# Reading a nanobody interface on RNA pseudouridylate synthase

The surface this nanobody covers on bacterial RNA pseudouridylate synthase is made of several strands and their neighboring loops, with a hydrophobic patch bordered by charged side chains. Every structure and binding outcome here is a model's prediction, and none comes from an assay.

Target sequence: MAYDKAYKVLAKQEGISNSKAKELIDKGLVRAQGKKVLIARGEIDINTKFSVKDVADVKVIFQDNDILAVNKPAFLTSDEIAKKYPKAIMLNRLDKETSGVMLFAKNEEFQKKAIKEFKSNNVYKEYVAIVDGKVIDEIEIDKPILTTKDRGQAKSKVDKKGKPAKTTVYPMFVEGNKSKVRVVIDTGRTHQIRVHLNYIGLPIIGDTIYGKPVANINRVLLHSKRTKIFDYDFEAVEPREFKVYDFN

Starting nanobody: EVQLVESGGGLVEAGGSLRLSCVASGLTSNIKVMAWFRQVPGQEREFVSHIYRRDGYTYYADSVKGRFTISRDNAKNAMYLQMNELKPDDTAVYYCAAQEYLKSKARGGDVKKFWGQGTQVTVSS

Co-folded model of the target and the binder:
């Protein structure tokens, strides 16, 4: 019997990258012999036959004639979500690694009005995050963010030459040396929450770029929980990974 | 000393409603969050809802969202849980909780938790 890591065997069988195969296993979308494959790095027979659940776990939060709100899963880009709704017009983006509320306009008249609300900071944006550190007080981070591109990839840092950015952090739960926090932003600079939290020594768990990587945590623990625009109030159900750090 | 006293539990038919109360004494300004938890014998405590004292922000477990409403009366140092559309799965002992956030050594803050004695909620089918 020849053995290899489950994600490598899956990647070969499905003709996908090792990174994508690991992602599918970690999302719980892969089965072998009727059982979920739970550990991407676990050893399994190289002849194992996998079934991969069709990923349509983008849930519609709400829609009417003007707006579509969805709960974006982690590991799908905003453009990949937009392809599922070709008649709708994307209003905002989330990082690939970030989950939660994502909005689309269903007509150009609404799009124009909504864009004005975003530009005027008339959109309430609330996230939940899990950070490394004890958050026992409210924290305001009012530091400019400079974003640059290198080979098509955006990278951000706190820099006086950057654009204004403000992030407010509220305590919610503390468990050991980790905290679940509510994060409210006035601005939406590229990677703003991730960069600001790292800047103040509270790196987001699972963020391999700006935060703290952790074994067996394979996503940034950042979720766009609630977005208010006009008379709408949208809320995205939190992914199960966030429940392990509940107040208990 | 922080003391929390729950009341309002009882027996109710599925689909019914109950309102739980928690009266607190000895609260300090370092108590920033008050919460409801519930526990079924033989299981771990389960988070239900919390309220942030400064601004009244509320947060709910997915299993109760839309059915339960947490509220407060700061003048009475009281917190409430309005439970509507009750299901048999809501049967549990419900606890009021408070979390006190304290300055600590240079390596981080300190967190102290206070619990009430609990009030039984039983939902019959």
């Amino acid at each position: 019997m020849a053995y290899d890591k489950a994600y490598k065997v899956l990647a070969k069988q499905e003709g996908i990258s090792n990174s994508k195969a690991k992602e599918l296993i970690d999302k719980g979308l892969v089965r072998a012999q009727g059982k979920k494959v739970l550990i991407a790095r676990g050893e399994i027979d190289i002849n194992t036959k996998f079934s991969v659940k069709d990923v349509a776990d983008v849930k519609v939060i709400f829609q009417d004639n003007d707006i579509l709100a969805v709960n974006k899963p982690a590991f799908l880009t905003s453009d990949e979500i937009a392809k599922k709704y070709p008649k709708a017009i994307m209003l905002n983006r989330l990082d690939k690694e970030t989950s939660g509320v994502m909005l689309f306009a269903k007509n150009e008249e609404f799009q124009k009005k909504a864009i004005k609300e975003f530009k005027s900071n008339n959109v309430y944006k609330e996230y939940v995050a899990i950070v490394d550190g004890k958050v026992i007080d409210e924290i305001e981070i009012d530091k400019p963010i400079l974003t640059t591109k290198d080979r098509g990839q955006a990278k951000s840092k706190v820099d006086k030459k950057g654009k204004p950015a403000k992030t407010t952090v509220y305590p919610m739960f503390v468990e050991g040396n980790k905290s679940k926090v509510r994060v409210v932003i006035d601005t939406g600079r590229t990677h703003q929450i991730r960069v600001h939290l790292n800047y103040i020594g509270l790196p987001i768990i699972g963020d391999t770029i700006y935060g703290k990587p952790v074994a067996n945590i394979n996503r940034v623990l950042l979720h766009s929980k609630r977005t208010k625009i006009f008379d709408y109030d949208f809320e995205a159900v939190e992914p199960r990974e966030f429940k392990v750090y509940d107040f208990n | 000393e922080v003391q929390l006293v729950e009341s309002g539990g009882g027996l109710v038919e599925a689909g019914g409603s109950l309102r739980l109360s928690c009266v607190a004494s000895g609260l300090t300004s370092n108590i920033k969050v008050m919460a409801w938890f519930r526990q079924v014998p033989g299981q771990e405590r389960e988070f239900v809802s919390h309220i942030y004292r400064r601004d009244g922000y509320t947060y709910y477990a997915d299993s109760v969202k839309g059915r339960f409403t947490i509220s407060r009366d700061n003048a009475k140092n009281a917190m409430y849980l309005q439970m509507n559309e009750l299901k048999p799965d809501d049967t549990a002992v419900y606890y009021c909780a408070a979390q006190e956030y304290l300055k600590s050594k240079a390596r981080g803050g300190d967190v102290k938790k206070f619990w009430g004695q609990g009030t039984q909620v039983t939902v019959s089918s």

Numbering runs sequentially along each chain, with no antibody scheme. Each step alters the parent sequence, meaning the best design so far, and is compared with it. Substitutions always belong to the binder.

## CDR2 and CDR3 across the strands and loops

What follows from Y52E+V111I, in CDR2 and CDR3 respectively? The pair is predicted to impair binding severely and is dropped. The binder's Y52 had hydrogen-bonded to target E138 and rested against Y170 and P171, while its V111 met target V174. The variant cannot be placed reliably. Repulsion between the new glutamate and E138 is plausible, but the larger isoleucine may also matter.

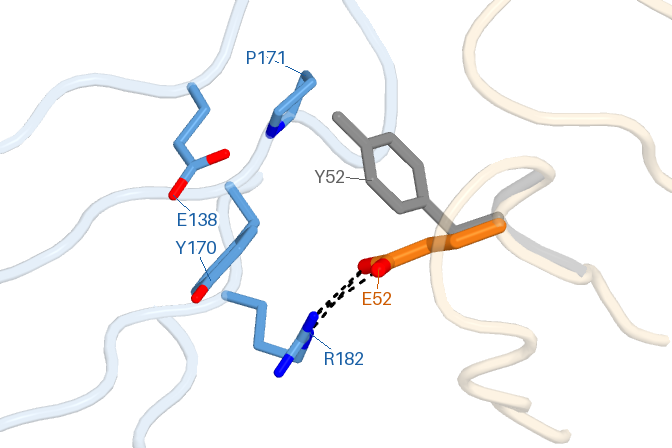
Y52E near target E138, Y170, P171 and R182, with the old side chain gray, the new one orange and target residues blue, as in all close-ups. The close-ups each come from a single predicted structure, whose polar contacts are dashed; the text follows the consensus of the predictions, so the two can differ.

How does Q99K+A106G, within CDR3, fare? It is predicted to improve binding and becomes the parent sequence. Q99 only grazed target M172, F173 and V174, whereas K99 hydrogen-bonds to the backbone of N248, the last residue of the target chain. Position 106 has no lasting contact either way, and binder K32 gains a hydrogen bond to the backbone of target I136. Lysine's reach may explain the gain, though the glycine could contribute.

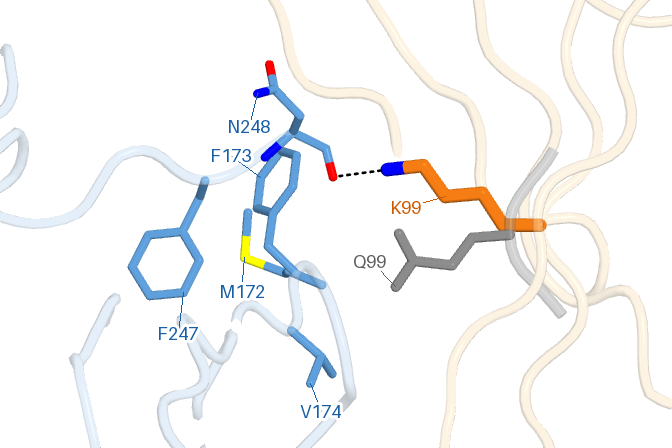
Q99K with target M172, F173, V174, F247 and N248.

What about Y57F+R107K, in CDR2 and CDR3? This is expected to hurt, so the parent sequence stays. Without its hydroxyl, residue 57 still lies against target R182 but loses its hydrogen bond and packing with E126. K107 finds the backbones of target D132 and G201, which R107 did not, yet binder K32, Y101 and K103 each lose a contact. The hydroxyl may be useful here, although the pair does not isolate it.

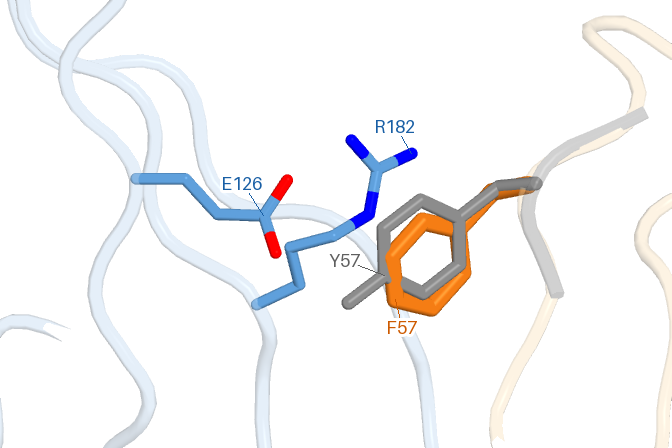
Y57F with target E126 and R182.

And Y101F alone, which removes a hydroxyl in CDR3? Binding is predicted to improve, and F101 is carried forward. The ring stays against target I136 and P171 but gives up its hydrogen bond to the M172 backbone, while binder K103 shifts its packing from I136 to D137. In these hydrophobic surroundings, burying a hydroxyl may cost more than its bond repays.

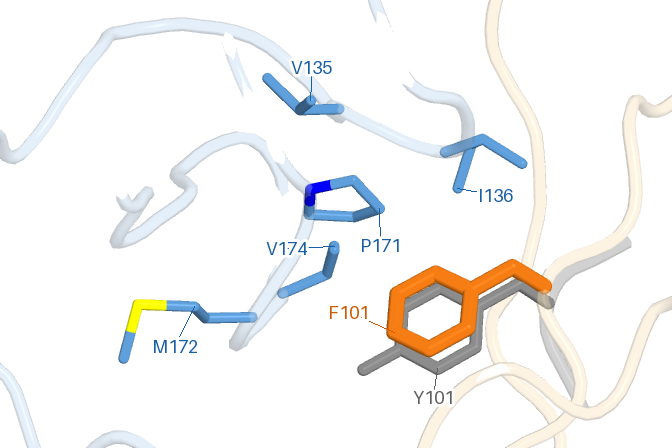
Y101F with target V135, I136, P171, M172 and V174.

## Around the target's K134–E138 loop

What does K32H+K113Q do, replacing lysines in CDR1 and CDR3? It is expected to hurt badly and is discarded. K32 formed a salt bridge with target D137, while the shorter, mostly neutral histidine holds no steady contact. Residue 113 just brushes target N248 in both versions, so the lost bridge is the likelier cause.

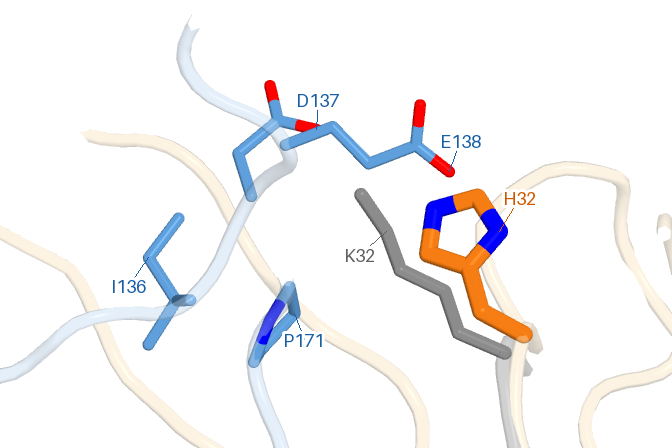
K32H with target I136, D137, E138 and P171.

Where does Y52G+L102N, in CDR2 and CDR3, lead? The pair is predicted to improve binding, and both substitutions join the parent sequence. Glycine surrenders the tyrosine's hydrogen bond to target E138 and its contact with Y170, and residue 102 only skims target I136 before and after. These contacts do not explain the gain. They do suggest that the ring at 52 is dispensable, so its loss alone is unlikely to explain the first step.

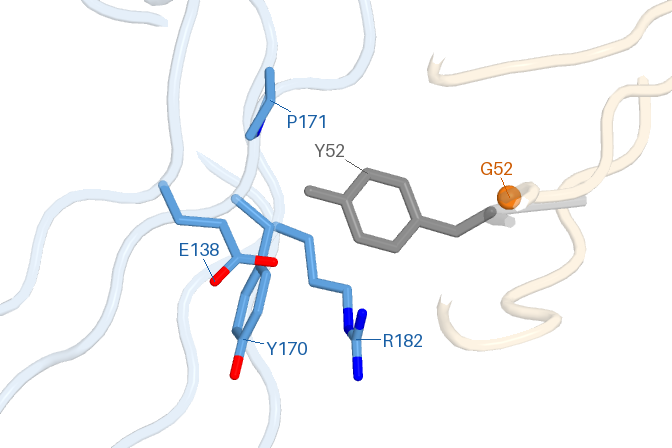
Y52G with target E138, Y170, P171 and R182.

Suppose CDR3 takes two tyrosines, F101Y+N102Y? That is predicted to impair binding and is not kept. Y101 recovers the hydrogen bond to the target's M172 backbone, and Y102 remains at the fringe of I136. Binder D110 gains a salt bridge with target K134, but binder K103 loses one with D137. The result agrees with the earlier preference for phenylalanine, though Y102 may share responsibility.

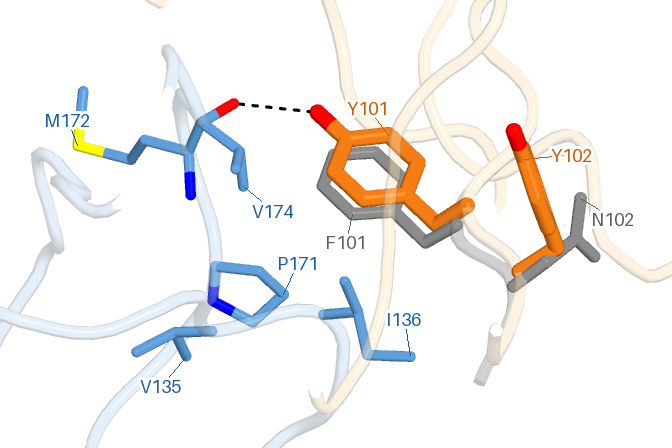
F101Y+N102Y with target V135, I136, P171, M172 and V174.

How do the same positions respond to F101M+N102L? A large loss of binding is predicted, and the parent sequence stands. Methionine still meets target I136 and P171, and leucine hardly reaches I136. Binder K113 gains a hydrogen bond to the target's N248 backbone, but K32 loses both its bonds to I136 and D137. Since earlier parent sequences carried L102, one inference is that a flexible chain at 101 supports this region less well than a ring.

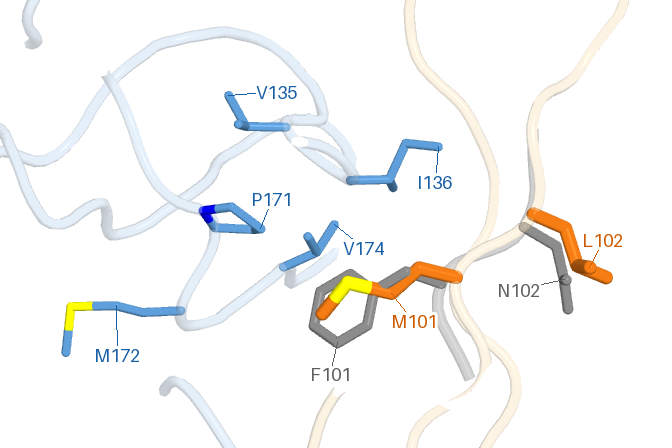
F101M+N102L with target V135, I136, P171, M172 and V174.

## Target R182 and the K134–E138 loop

What comes of D55S+D110E, in CDR2 and CDR3? The pair is expected to hurt greatly and is set aside. The binder's D55 formed a salt bridge with target R182, whereas D110 had only slight contact with target I136. No dependable complex emerges for the variant. Serine cannot supply the charge that paired with R182, which makes it the stronger suspect.

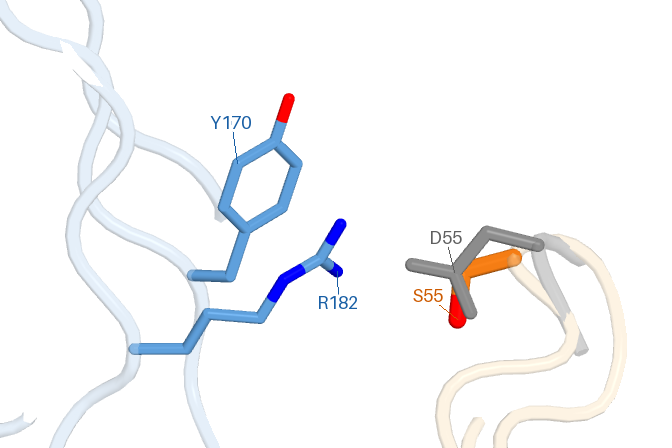
D55S, laid onto the parent sequence's pose, with target Y170 and R182.

What if the pair is D55T+G109L? Again binding is predicted to be severely impaired, with no trustworthy placement, and neither substitution is retained. Threonine also lacks the charge for target R182. Binder G109 made a backbone hydrogen bond to target K134, and leucine might crowd that close approach. Both neutral replacements at 55 fare poorly, but neither is tested alone.

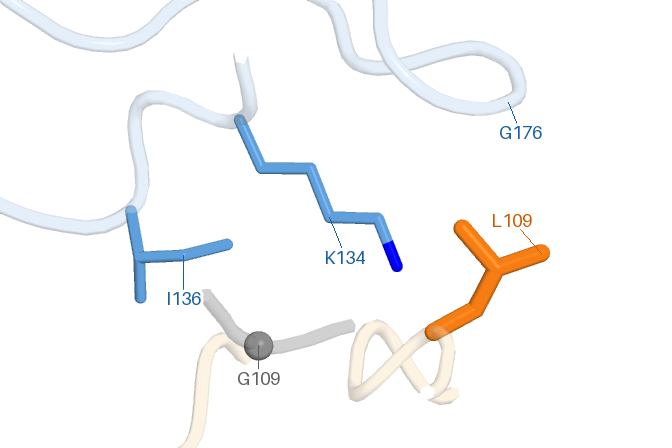
G109L, laid onto the parent sequence's pose, with target K134, I136 and G176.

How does CDR3 take F101H+K103E? This is expected to hurt heavily and is rejected. F101 sat against target I136 and P171, and binder K103 lay along I136 while pairing with D137. The variant's position is uncertain, but a more polar ring in a hydrophobic site and an acid facing D137 could each be costly.

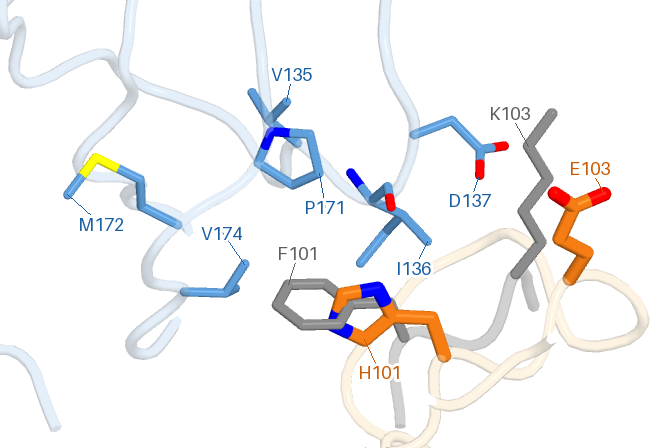
F101H+K103E, laid onto the parent sequence's pose, with target V135, I136, D137, P171, M172 and V174.

## The strands around F173 and the target's chain end

What is the effect of Y57W+K99E, in CDR2 and CDR3? It is predicted to impair binding sharply, leaving the parent sequence unchanged. Tryptophan preserves the contacts with target E126 and R182, hydrogen bond included, and adds M172. E99 loses the lysine's bond to the target's N248 backbone, although binder K113 picks one up. The charge reversal looks more responsible, but the bulkier ring is not cleared.

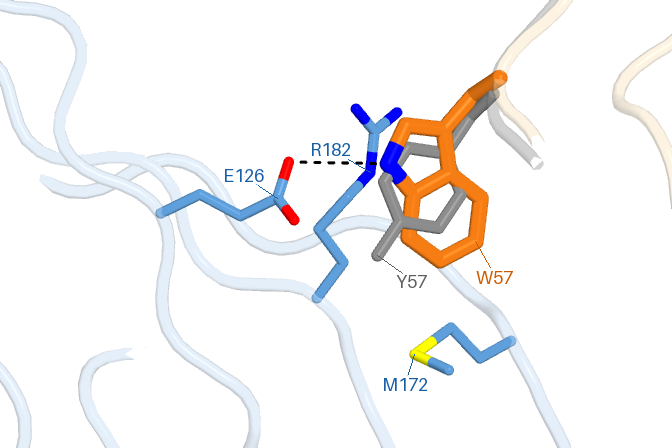
Y57W with target E126, M172 and R182.

And Y59M+K113D, again in CDR2 and CDR3? The pair is expected to hurt severely and is left behind. Binder Y59 did two jobs, nestling against target M172, F173 and E238 while hydrogen-bonding to K180 and E238. Binder K113 by now rested on target N248. The variant has no reliable pose; methionine cannot reproduce the hydroxyl's bonds, and aspartate may suit the chain end poorly.

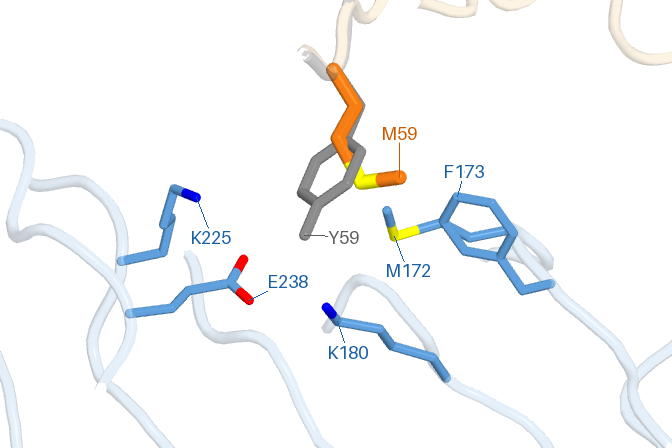
Y59M, laid onto the parent sequence's pose, with target M172, F173, K180, K225 and E238.

What happens with Y59N+D110S? Predicted binding is greatly impaired, the placement is again uncertain, and the pair is dropped. Asparagine can hydrogen-bond, but is probably too short to cover target M172 and F173 while reaching K180 and E238. Binder D110 was peripheral to target I136, so the two substitutions at 59 together suggest a need for both ring and hydroxyl.

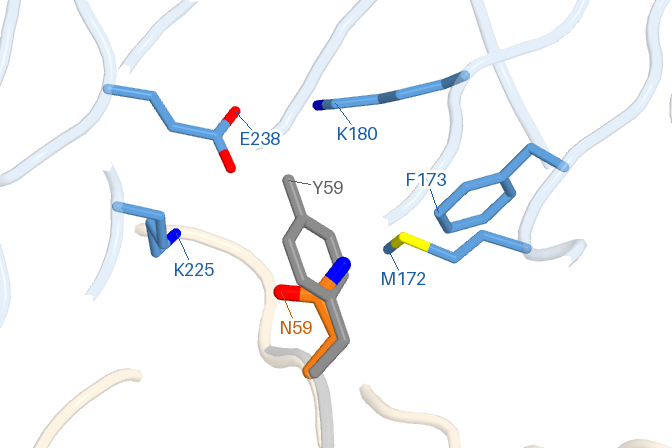
Y59N, laid onto the parent sequence's pose, with target M172, F173, K180, K225 and E238.

How about H50A+K113E, in CDR2 and CDR3? This is expected to hurt a great deal and is not adopted. Binder H50 covered target M172 and F173, and K113 leaned on N248. With no credible complex to inspect, either a gap left by alanine or the reversed charge could be responsible.

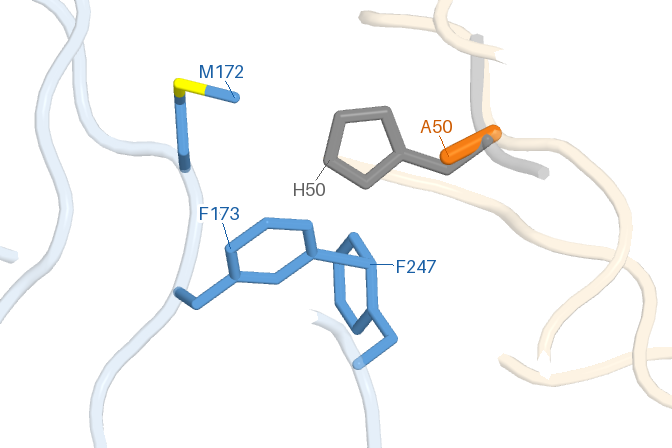
H50A, laid onto the parent sequence's pose, with target M172, F173 and F247.

What does G108D+V111I bring to CDR3? It is predicted to impair binding markedly, and the parent sequence is retained. Residue 108 moves from grazing target I136 to grazing K134, and I111 adds target F173 to valine's contact with V174. Meanwhile, binder K32, K99 and G109 lose their hydrogen bonds to target I136, N248 and K134, respectively. Extra bulk or the loss of glycine's flexibility may displace the loop.

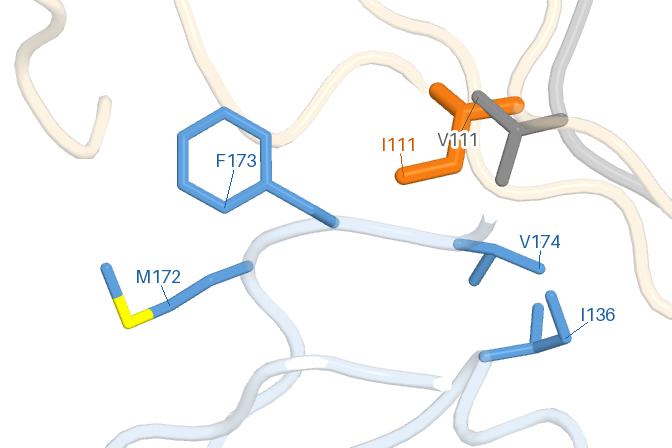
V111I with target I136, M172, F173 and V174.

What about F101R on its own? It is expected to hurt severely and is discarded. Phenylalanine fitted against target I136 and P171, while the arginine variant finds no convincing placement. A long, charged side chain probably suits this hydrophobic site poorly.

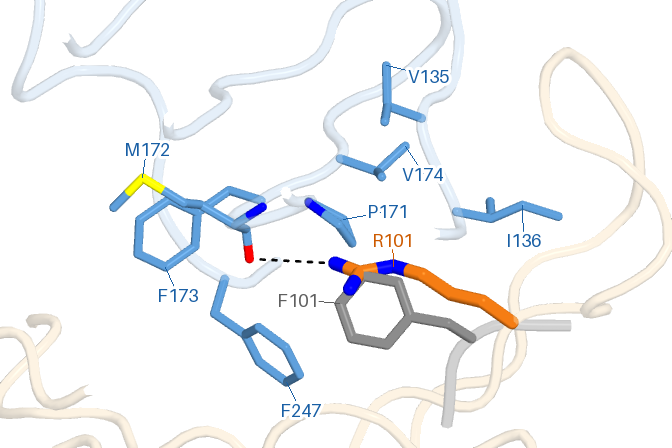
F101R, laid onto the parent sequence's pose, with target V135, I136, P171, M172, F173, V174 and F247.

## What this surface asks of a binder

The best design carries Y52G+Q99K+Y101F+L102N+A106G. Its interface is modelled with confidence, and it is predicted to bind far better than the starting nanobody.

Final sequence: EVQLVESGGGLVEAGGSLRLSCVASGLTSNIKVMAWFRQVPGQEREFVSHIGRRDGYTYYADSVKGRFTISRDNAKNAMYLQMNELKPDDTAVYYCAAKEFNKSKGRGGDVKKFWGQGTQVTVSS

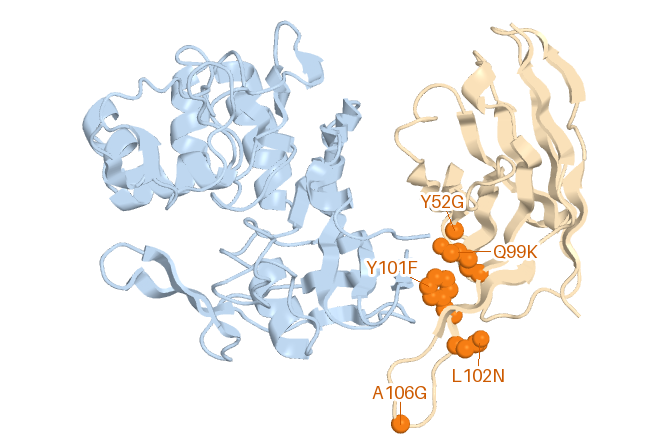
The whole final complex, with the target pale blue, the binder pale orange and side chains that differ from the start as orange spheres.

The predictions favor phenylalanine at binder position 101, against target I136 and P171, and this is the only preference isolated by single substitutions. They also favor keeping binder H50 and Y59 over target M172 and F173, beside framework F47, and the compact V111 against target V174.

Around that core, the favored design matches charges and hydrogen bonds. Binder K32 and K103 face target D137, D55 faces R182, and framework D62 and K65 pair with K243 and E235. The hydroxyl of binder Y57 reaches target E126, and that of Y59 reaches K180 and E238. Binder K99 and K113 meet target N248, G109 bonds to K134, and position 52 needs no side chain.

The predictions argue against a charged or more polar residue at 101, acids at 52, 99, 103 or 113, removing the charge at 32 or 55, and added bulk at 108, 109 or 111. Apart from arginine and tyrosine at 101, these warnings rest on paired substitutions and remain inferences.